# Designing a nanobody against a BlaI/MecI/CopY family regulator

Our target is a transcriptional regulator of the BlaI/MecI/CopY family, from the PVC group of bacteria. The site we are looking at is mostly helical, and it mixes leucines and phenylalanines with many charged side chains.

Here is the target sequence: MARKRLDELGHLQQDVMEVIWREGEATVQQVRDALAGRNPAYTTVLSVLQKLEKAGWVTHRQSGRSYIYSALRSREQEGSNALRTFMDRVFRGDPALLLQHLIDDERLSDGDLAALRAMIETRRKERDTDGA

And here is the starting binder, a nanobody of 123 residues: QVQLVESGGGLVQAGGSLRLSCAASESTISTYIMGWFRQAPGPEREFVATISRSGGYTYYRNSVKGRFTISRDNAKNTVYLQMNNMKPEDTAVYYCAAIRFRPGTVFLFDMYWGQGTQVTVSS

Here is the predicted structure of the unmutated complex.
Amino acid sequence: MARKRLDELGHLQQDVMEVIWREGEATVQQVRDALAGRNPAYTTVLSVLQKLEKAGWVTHRQSGRSYIYSALRSREQEGSNALRTFMDRVFRGDPALLLQHLIDDERLSDGDLAALRAMIETRRKERDTDGA
Amino acid sequence: QVQLVESGGGLVQAGGSLRLSCAASESTISTYIMGWFRQAPGPEREFVATISRSGGYTYYRNSVKGRFTISRDNAKNTVYLQMNNMKPEDTAVYYCAAIRFRPGTVFLFDMYWGQGTQVTVSS
Repeated sequence: MARKRLDELGHLQQDVMEVIWREGEATVQQVRDALAGRNPAYTTVLSVLQKLEKAGWVTHRQSGRSYIYSALRSREQEGSNALRTFMDRVFRGDPALLLQHLIDDERLSDGDLAALRAMIETRRKERDTDGA
Repeated sequence: QVQLVESGGGLVQAGGSLRLSCAASESTISTYIMGWFRQAPGPEREFVATISRSGGYTYYRNSVKGRFTISRDNAKNTVYLQMNNMKPEDTAVYYCAAIRFRPGTVFLFDMYWGQGTQVTVSS
């Protein structure tokens, strides 16, 4: 069975993973509360967490009457892998092309630029490793 | 959510021209970087052209530079690809894409694709 990458998950699944990574661990209700802007049903969030667990993204432990979910996969590594695939498919691996389009976006913060810089640095390290 | 529908594909003789359109619904394209991509028989969808939100920056695949022009009309919620001096190697299914940077998320992007329109260039 081929492992799914983060970019192959649906948008709600990605949002749930972001909540788990940010909080470290969460119950179904805590995930639901963090996604209040989407207003998902409890059973929808439960179904998403069960699918993510079957696919090896999260696990749970029982604490009293509740299951507490935690991540099995690294946020930094899975985010980096998904972004690499996006860059390769969409921009043919050319970070200058991506950066040029994003520089026109007036809403970029210093944090956004730091995230982009980190992405570029990760790709440099991968090229050095792959060159062996 | 944005939904994209391409049109304008078809059969053209080498040296001819076609204009592709991509109409969006459910959301305006003014908040998206827009692009055209194509897939010939084979495994990879390749970049053709992209245009920034304002239209102030465009970028082209080298093999189409000078022959193809991407443009957008945000008031009509439409992006275009004008293809001139077409060659048989331009034969492909052409896809419109809408791309939005989402800072603060792990993946960093929303991306939506149209269903594609076939372009065939005969010699």

We number residues sequentially along each chain, without an antibody numbering scheme. At the start, the binder's CDR3 loop lays Phe101, Phe107 and Phe109 against target residues that include Leu83, Phe86 and Leu102. The binder's Ile33, in CDR1, and Thr50, in CDR2, meet target His101. Every substitution is made in the binder. All the structures and binding outcomes are computed predictions, with no experiment behind them.

1. If F107W is introduced in CDR3, the predicted verdict for binding is improvement. The phenylalanine lies against target Asp7, Ala82 and Phe86, whereas the tryptophan reaches target Gly79, Leu116 and Met119. Its larger ring plausibly suits this nonpolar patch. Next door, binder Leu108 picks up target Leu6 and Gln14, although CDR2 loses some contact with target His101. This variant becomes the running best.

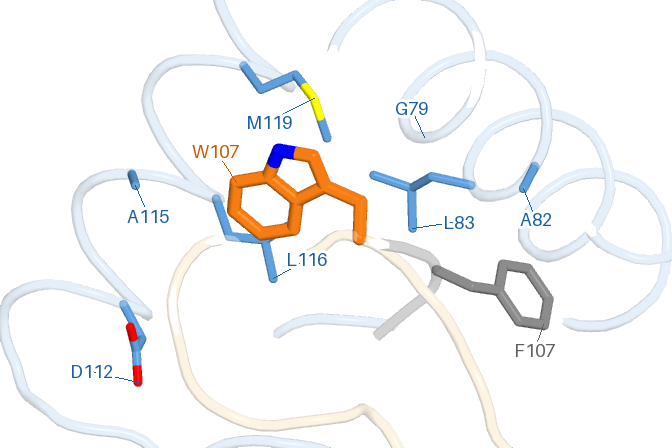
F107W is shown with the old side chain gray, the new one orange, and target residues, including Gly79, Leu116 and Met119, blue. Only one of the repeated predictions is pictured each time, with dashes for its possible hydrogen bonds; the discussion ignores those that don't recur across predictions.

2. Following P103S and M111D, both in CDR3, predicted binding is enhanced. Binder Pro103 only grazes the target, and the serine finds no lasting partner. Binder Met111 has none in the running best either, but the aspartate meets target Phe86 and forms a salt bridge with target Arg89. Binder Glu44 also pairs with target Arg92. Charge pairing is a tempting explanation, though we cannot separate the substitutions. We carry both forward.

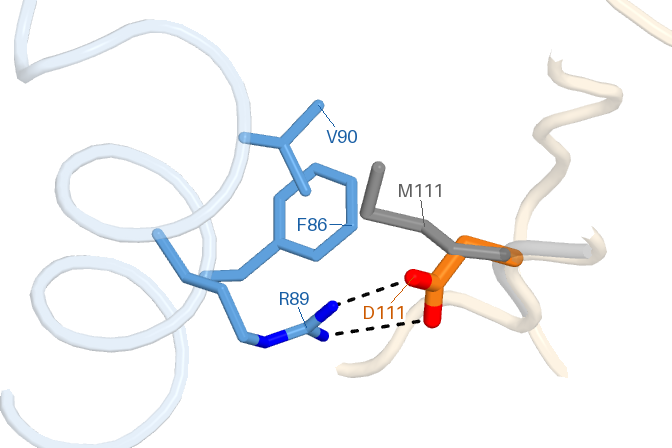
M111D is shown near target Phe86, Arg89 and Val90, with the old binder laid onto the new pose.

3. I33D in CDR1 with Y57V in CDR2, compared with the running best, is predicted to reduce affinity sharply. Beforehand, binder Ile33 rests on target His101, and binder Tyr57 on target Asp104. The variant cannot be placed reliably, so we have no new contacts to read. An added negative charge near an acidic stretch of the target may be costly, but so may the loss of the aromatic ring. We keep neither.

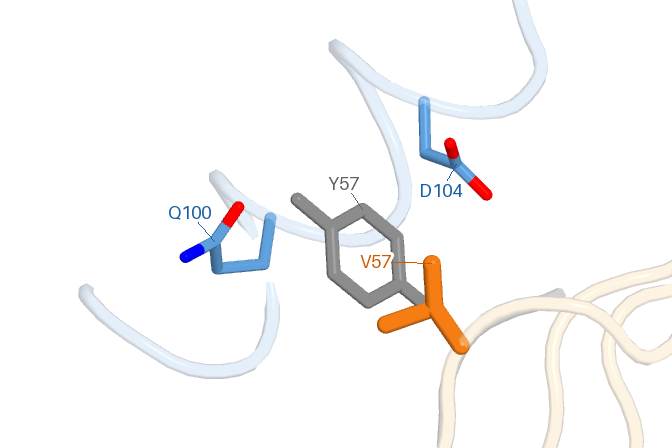
Y57V is shown near target Gln100 and Asp104, with the variant laid onto the earlier design's pose.

4. Put simply, I33Q and R102M are predicted to make this binder stick far less tightly. They remove the isoleucine beside target His101 and a CDR3 arginine that touches target His11 and hydrogen-bonds to target Gln14. Again, no dependable arrangement emerges. Either loss could matter, and the running best stands.

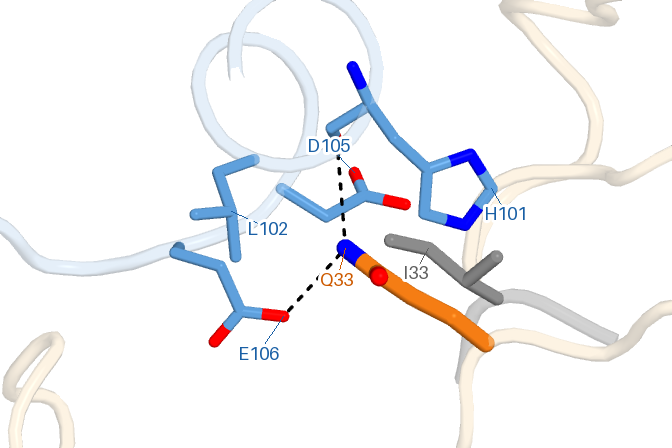
I33Q is shown with target His101, Leu102, Asp105 and Glu106.

5. The variant with R53K in CDR2 and G104Q and T105Y in CDR3 is modelled to bind more tightly than the running best. The lysine keeps the arginine's salt bridge to target Glu106. Binder Gly104 and Thr105 merely brush target Glu18, but the glutamine reaches target Leu108, and the tyrosine lies against target Trp21, Arg22 and Arg75. Binder Arg102 gains a salt bridge to target Asp15, and binder Ser103 a hydrogen bond to target Glu18. A better-filled interface probably helps, and all three substitutions stay.

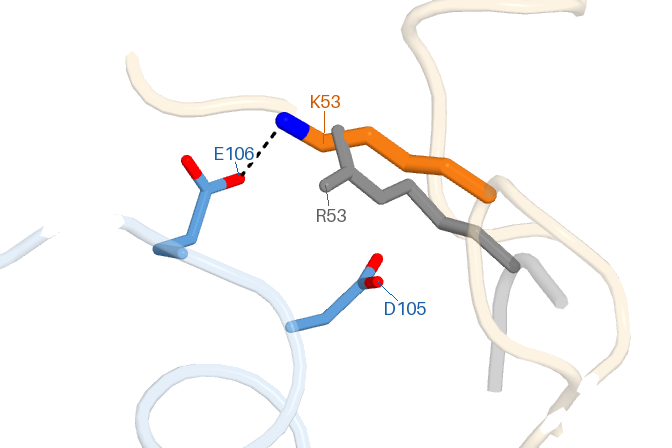
R53K is shown beside target Asp105 and Glu106.

6. With S52T in CDR2 and F109M in CDR3, computed affinity rises. The threonine stays against target Asp105 but lacks the serine's backbone hydrogen bond to target His101. The methionine keeps the phenylalanine's contacts with target Leu83 and Phe86 while losing target Leu102, and binder Trp107 gains target Ser80. These contacts do not readily explain the gain. Both substitutions go forward.

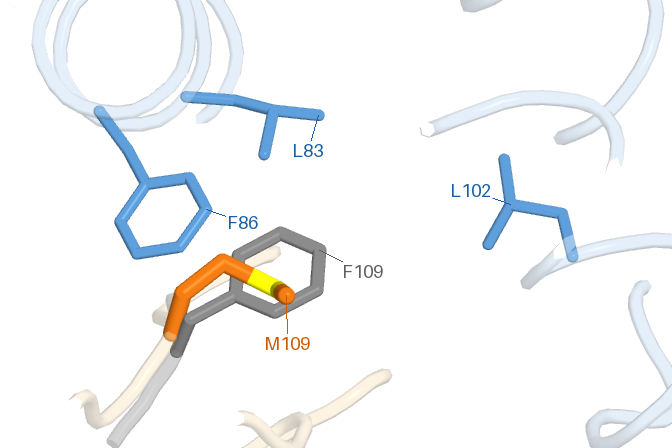
F109M is shown with target Leu83, Phe86 and Leu102.

7. If D110S is introduced in CDR3, the prediction is essentially no change. The aspartate only skims target Phe86, and the serine makes no persistent contact, which suggests that this charge contributes little. The running best keeps its aspartate.

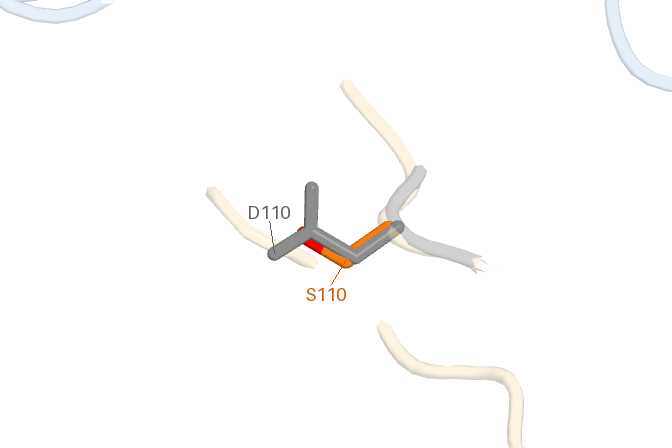
D110S is shown with no target residue close enough to draw.

8. Following T52K, Q104K and W107F, predicted binding is reduced. Binder Lys52 adds target His101 and Asp104 to the threonine's contact, and binder Lys104 replaces a hydrogen bond to target Glu106 with a salt bridge. The smaller ring at binder position 107, however, gives up target Glu76, Gly79 and Ser80 while gaining target Leu83 and Met119. A cost for losing tryptophan would agree with the first variant, though the lysines may share the blame. We discard the set.

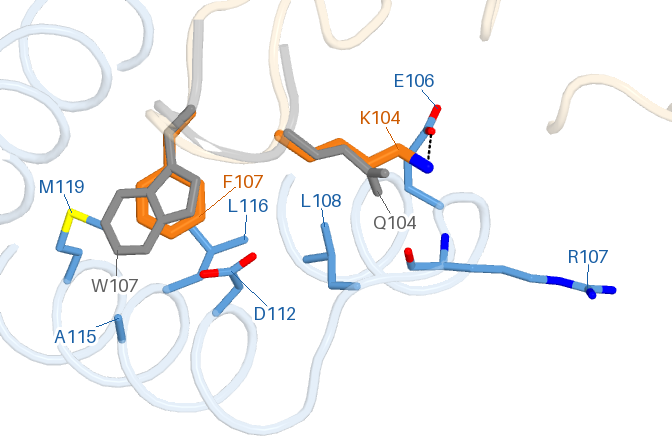
W107F and Q104K are shown with target residues including Glu106, Leu108, Leu116 and Met119.

9. I33M with Y105H, compared with the running best, is predicted to reduce affinity. Binder position 33 trades target His101 for target Phe91 and Leu102. The histidine hydrogen-bonds to target Asp15 and still touches target Glu18, but loses the tyrosine's hold on target Trp21, Arg22 and Arg75. A new polar contact may be poor compensation for that broad surface. Neither substitution stays.

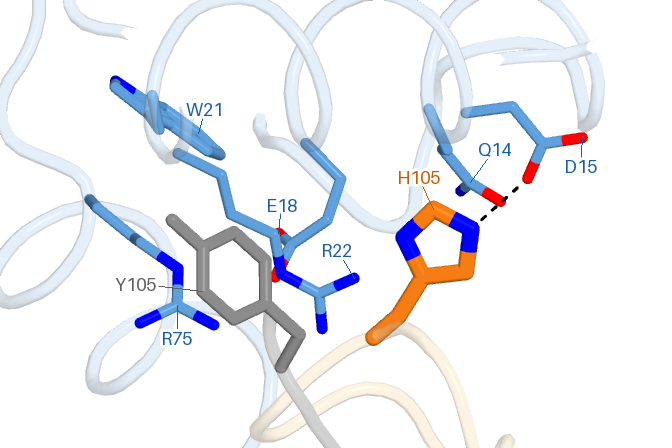
Y105H is shown with target residues including Asp15, Glu18, Trp21 and Arg75.

10. Put simply, T52S, Y57N and D110S are expected to make this binder stick more tightly. Binder Thr52 and Tyr57 lean on target Asp105 and Asp104 respectively, while their smaller replacements hardly reach the target. Binder position 110 remains marginal. Farther off, binder Met109 gains target Leu98, so perhaps a trimmer CDR2 lets the binder settle differently, but the local contacts offer no clear reason. All three join the running best.

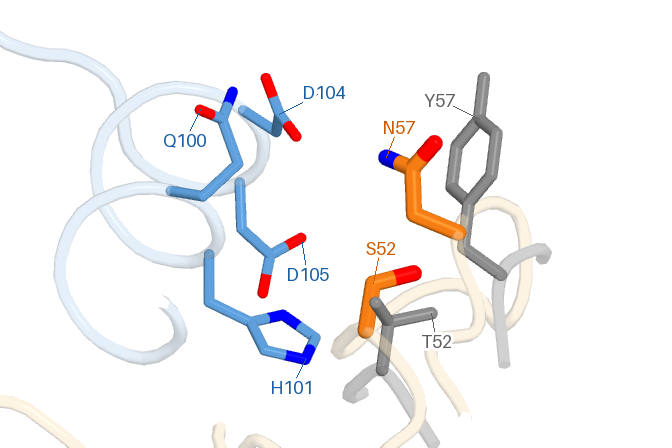
T52S and Y57N are shown near target Gln100, His101, Asp104 and Asp105.

11. The I33L and M109I variant is modelled to bind less tightly than the running best. The leucine retains target His101 and adds target Leu102. At binder position 109, methionine spans target Leu83, Phe86, Leu98 and Leu102, whereas isoleucine reaches only the first pair. A shorter, branched side chain may fit this patch less well, although neither substitution is tested alone. We drop both.

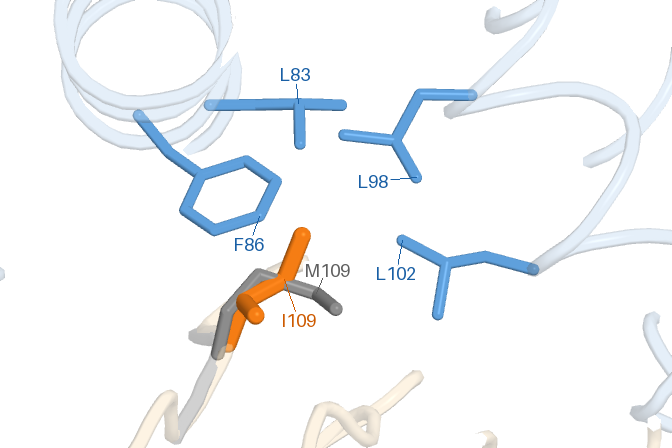
M109I is shown with target Leu83, Phe86, Leu98 and Leu102.

12. With S110N introduced, computed affinity holds about steady. Serine and asparagine each make only glancing contact with target Phe86, as we might expect of small polar residues at the edge of an interface. The serine stays.

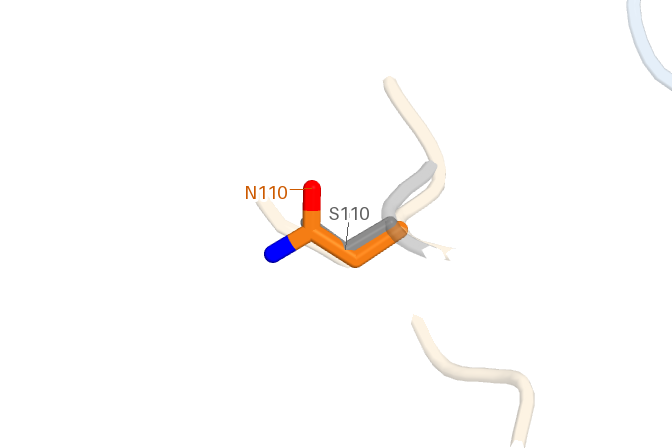
S110N is shown without target residues, since none lies near enough.

13. If I33L, T50S and S110W are introduced, the predicted verdict is severe impairment. The leucine again adds target Leu102. Binder Ser50 preserves the hydrogen bond to target His101 but loses the threonine's snug contact with target Phe91 and His101. The tryptophan grazes target His11 instead of target Phe86. The whole binder shifts, and its Glu44 loses the salt bridge to target Arg92. We cannot tell which substitution drives this, and none is kept.

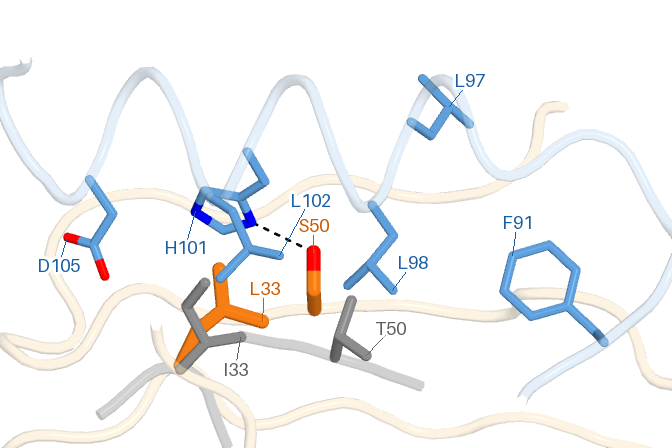
I33L and T50S are shown with target residues including Phe91, His101 and Leu102.

14. Following S103I, predicted binding is greatly reduced. Here we can pin the result on one substitution. The serine hydrogen-bonds to target Glu18, while the isoleucine presses a hydrocarbon group against target Gln14 and Glu18. Binder Tyr105 also loses its hydrogen bond to the backbone of target Trp21 and its contact with target Arg22. Nonpolar bulk in this polar spot probably disturbs the loop, and we retain the serine.

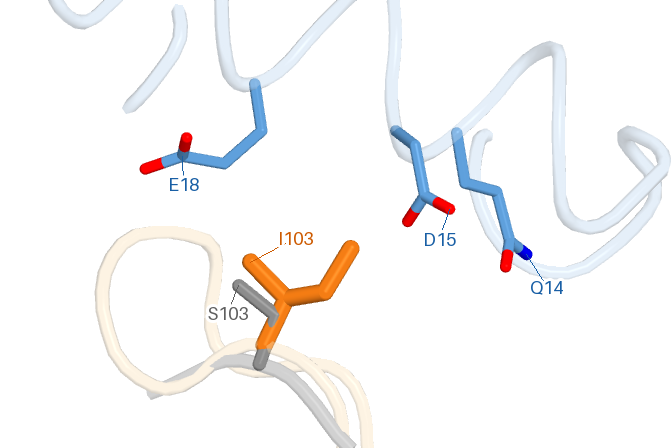
S103I is shown beside target Gln14, Asp15 and Glu18.

15. Y59V in CDR2, with F101Y and S110Y in CDR3, is predicted to reduce affinity steeply. The valine loses the old tyrosine's contact with target Gln100 and its hydrogen bond to target Asp104. Binder Tyr101 keeps the phenylalanine's partners and adds target Leu108. Binder Tyr110 now lies against target His11, which binder Arg102 lets go. The lost polar contacts may outweigh the additions, and the running best is unchanged.

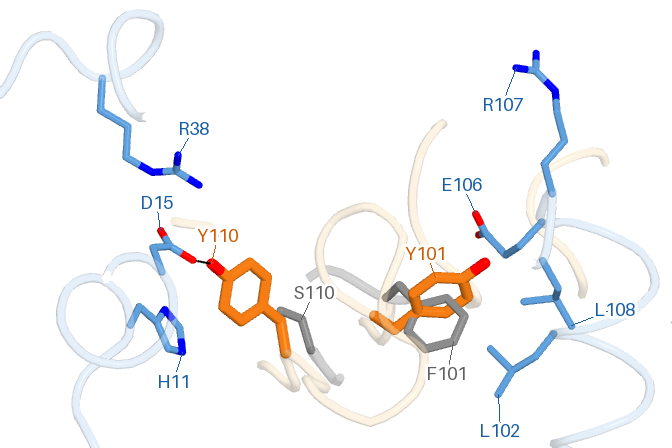
F101Y and S110Y are shown with target residues including His11, Leu102, Glu106 and Leu108.

16. Put simply, W107R and L108F are predicted to make this binder stick far less tightly. Binder Trp107 sits among target residues including Leu83, Ala115, Leu116 and Met119, and binder Leu108 fits against target Leu6, Asp7 and Gln14. The variant has no trustworthy placement. We can only infer that a charge suits the largely nonpolar patch poorly, or that the neighboring ring crowds its space. Both are set aside.

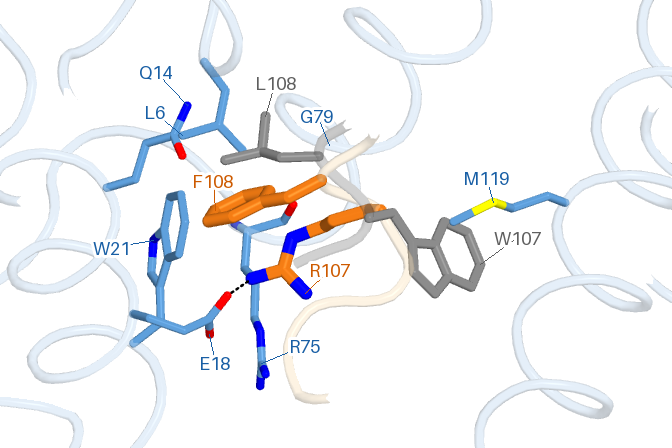
W107R and L108F are shown with target residues including Leu6, Gln14, Gly79 and Met119.

17. The variant with I51F in CDR2 and Q104Y and V106Y in CDR3 is modelled to bind much less tightly than the running best. Binder Ile51 scarcely meets the target, but binder Gln104 hydrogen-bonds to the backbone of target Arg107, and binder Val106 nestles among target Leu6, Glu18, Trp21 and Arg75. The aromatic replacements may be too bulky, though their arrangement is too uncertain to tell. We keep none.

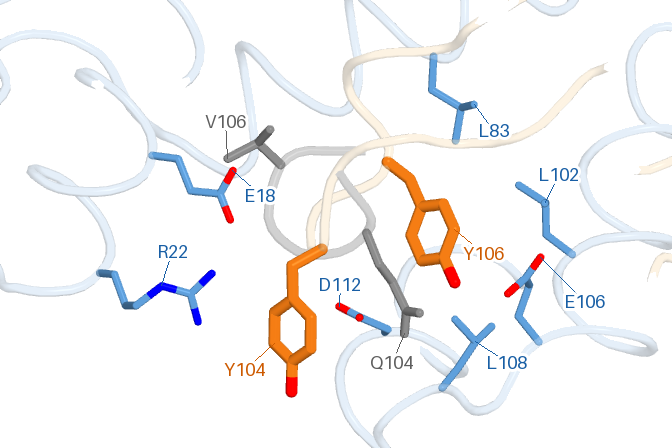
V106Y and Q104Y are shown near target Glu18, Arg22, Glu106 and Leu108, with the variant laid onto the earlier design's pose.

The best design overall is therefore variant 10, which has a confidently modelled interface and is predicted to bind far better than the start. It carries R53K, Y57N, P103S, G104Q, T105Y, F107W, F109M, D110S and M111D.

Here is its sequence: QVQLVESGGGLVQAGGSLRLSCAASESTISTYIMGWFRQAPGPEREFVATISKSGGNTYYRNSVKGRFTISRDNAKNTVYLQMNNMKPEDTAVYYCAAIRFRSQYVWLMSDYWGQGTQVTVSS

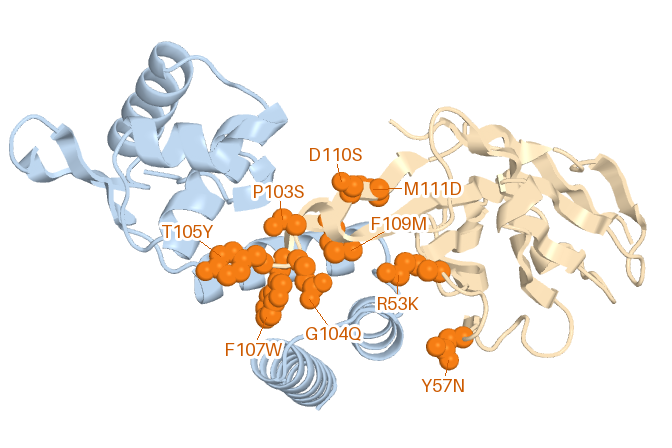
The final complex is shown with the target pale blue, the binder pale orange, and side chains that differ from the start as orange spheres.

So what does this target want? The predictions favor a CDR3 that covers its nonpolar surfaces. The clearest case is binder Trp107, against target Leu116 and Met119. With less certainty, since they change only alongside other positions, the predictions favor a flexible methionine at binder position 109, a broad tyrosine at 105, and aliphatic residues at 106 and 108.

Around that core, the favored design matches polar partners. Binder Ser103 hydrogen-bonds to target Glu18, while binder Glu44, Lys53, Arg102 and Asp111 pair with target Arg92, Glu106, Asp15 and Arg89 respectively. Binder Ile33, Thr50 and Tyr59 gather around target His101. Every variant that replaces binder Ile33 fares worse, though none changes it alone.

Finally, the predictions argue against isoleucine at binder position 103 and, more tentatively, against a charge at 107 or added aromatic bulk at 104, 106 and 108. Binder position 110 tolerates small polar residues, whereas large rings there appear only in variants predicted to bind much more weakly.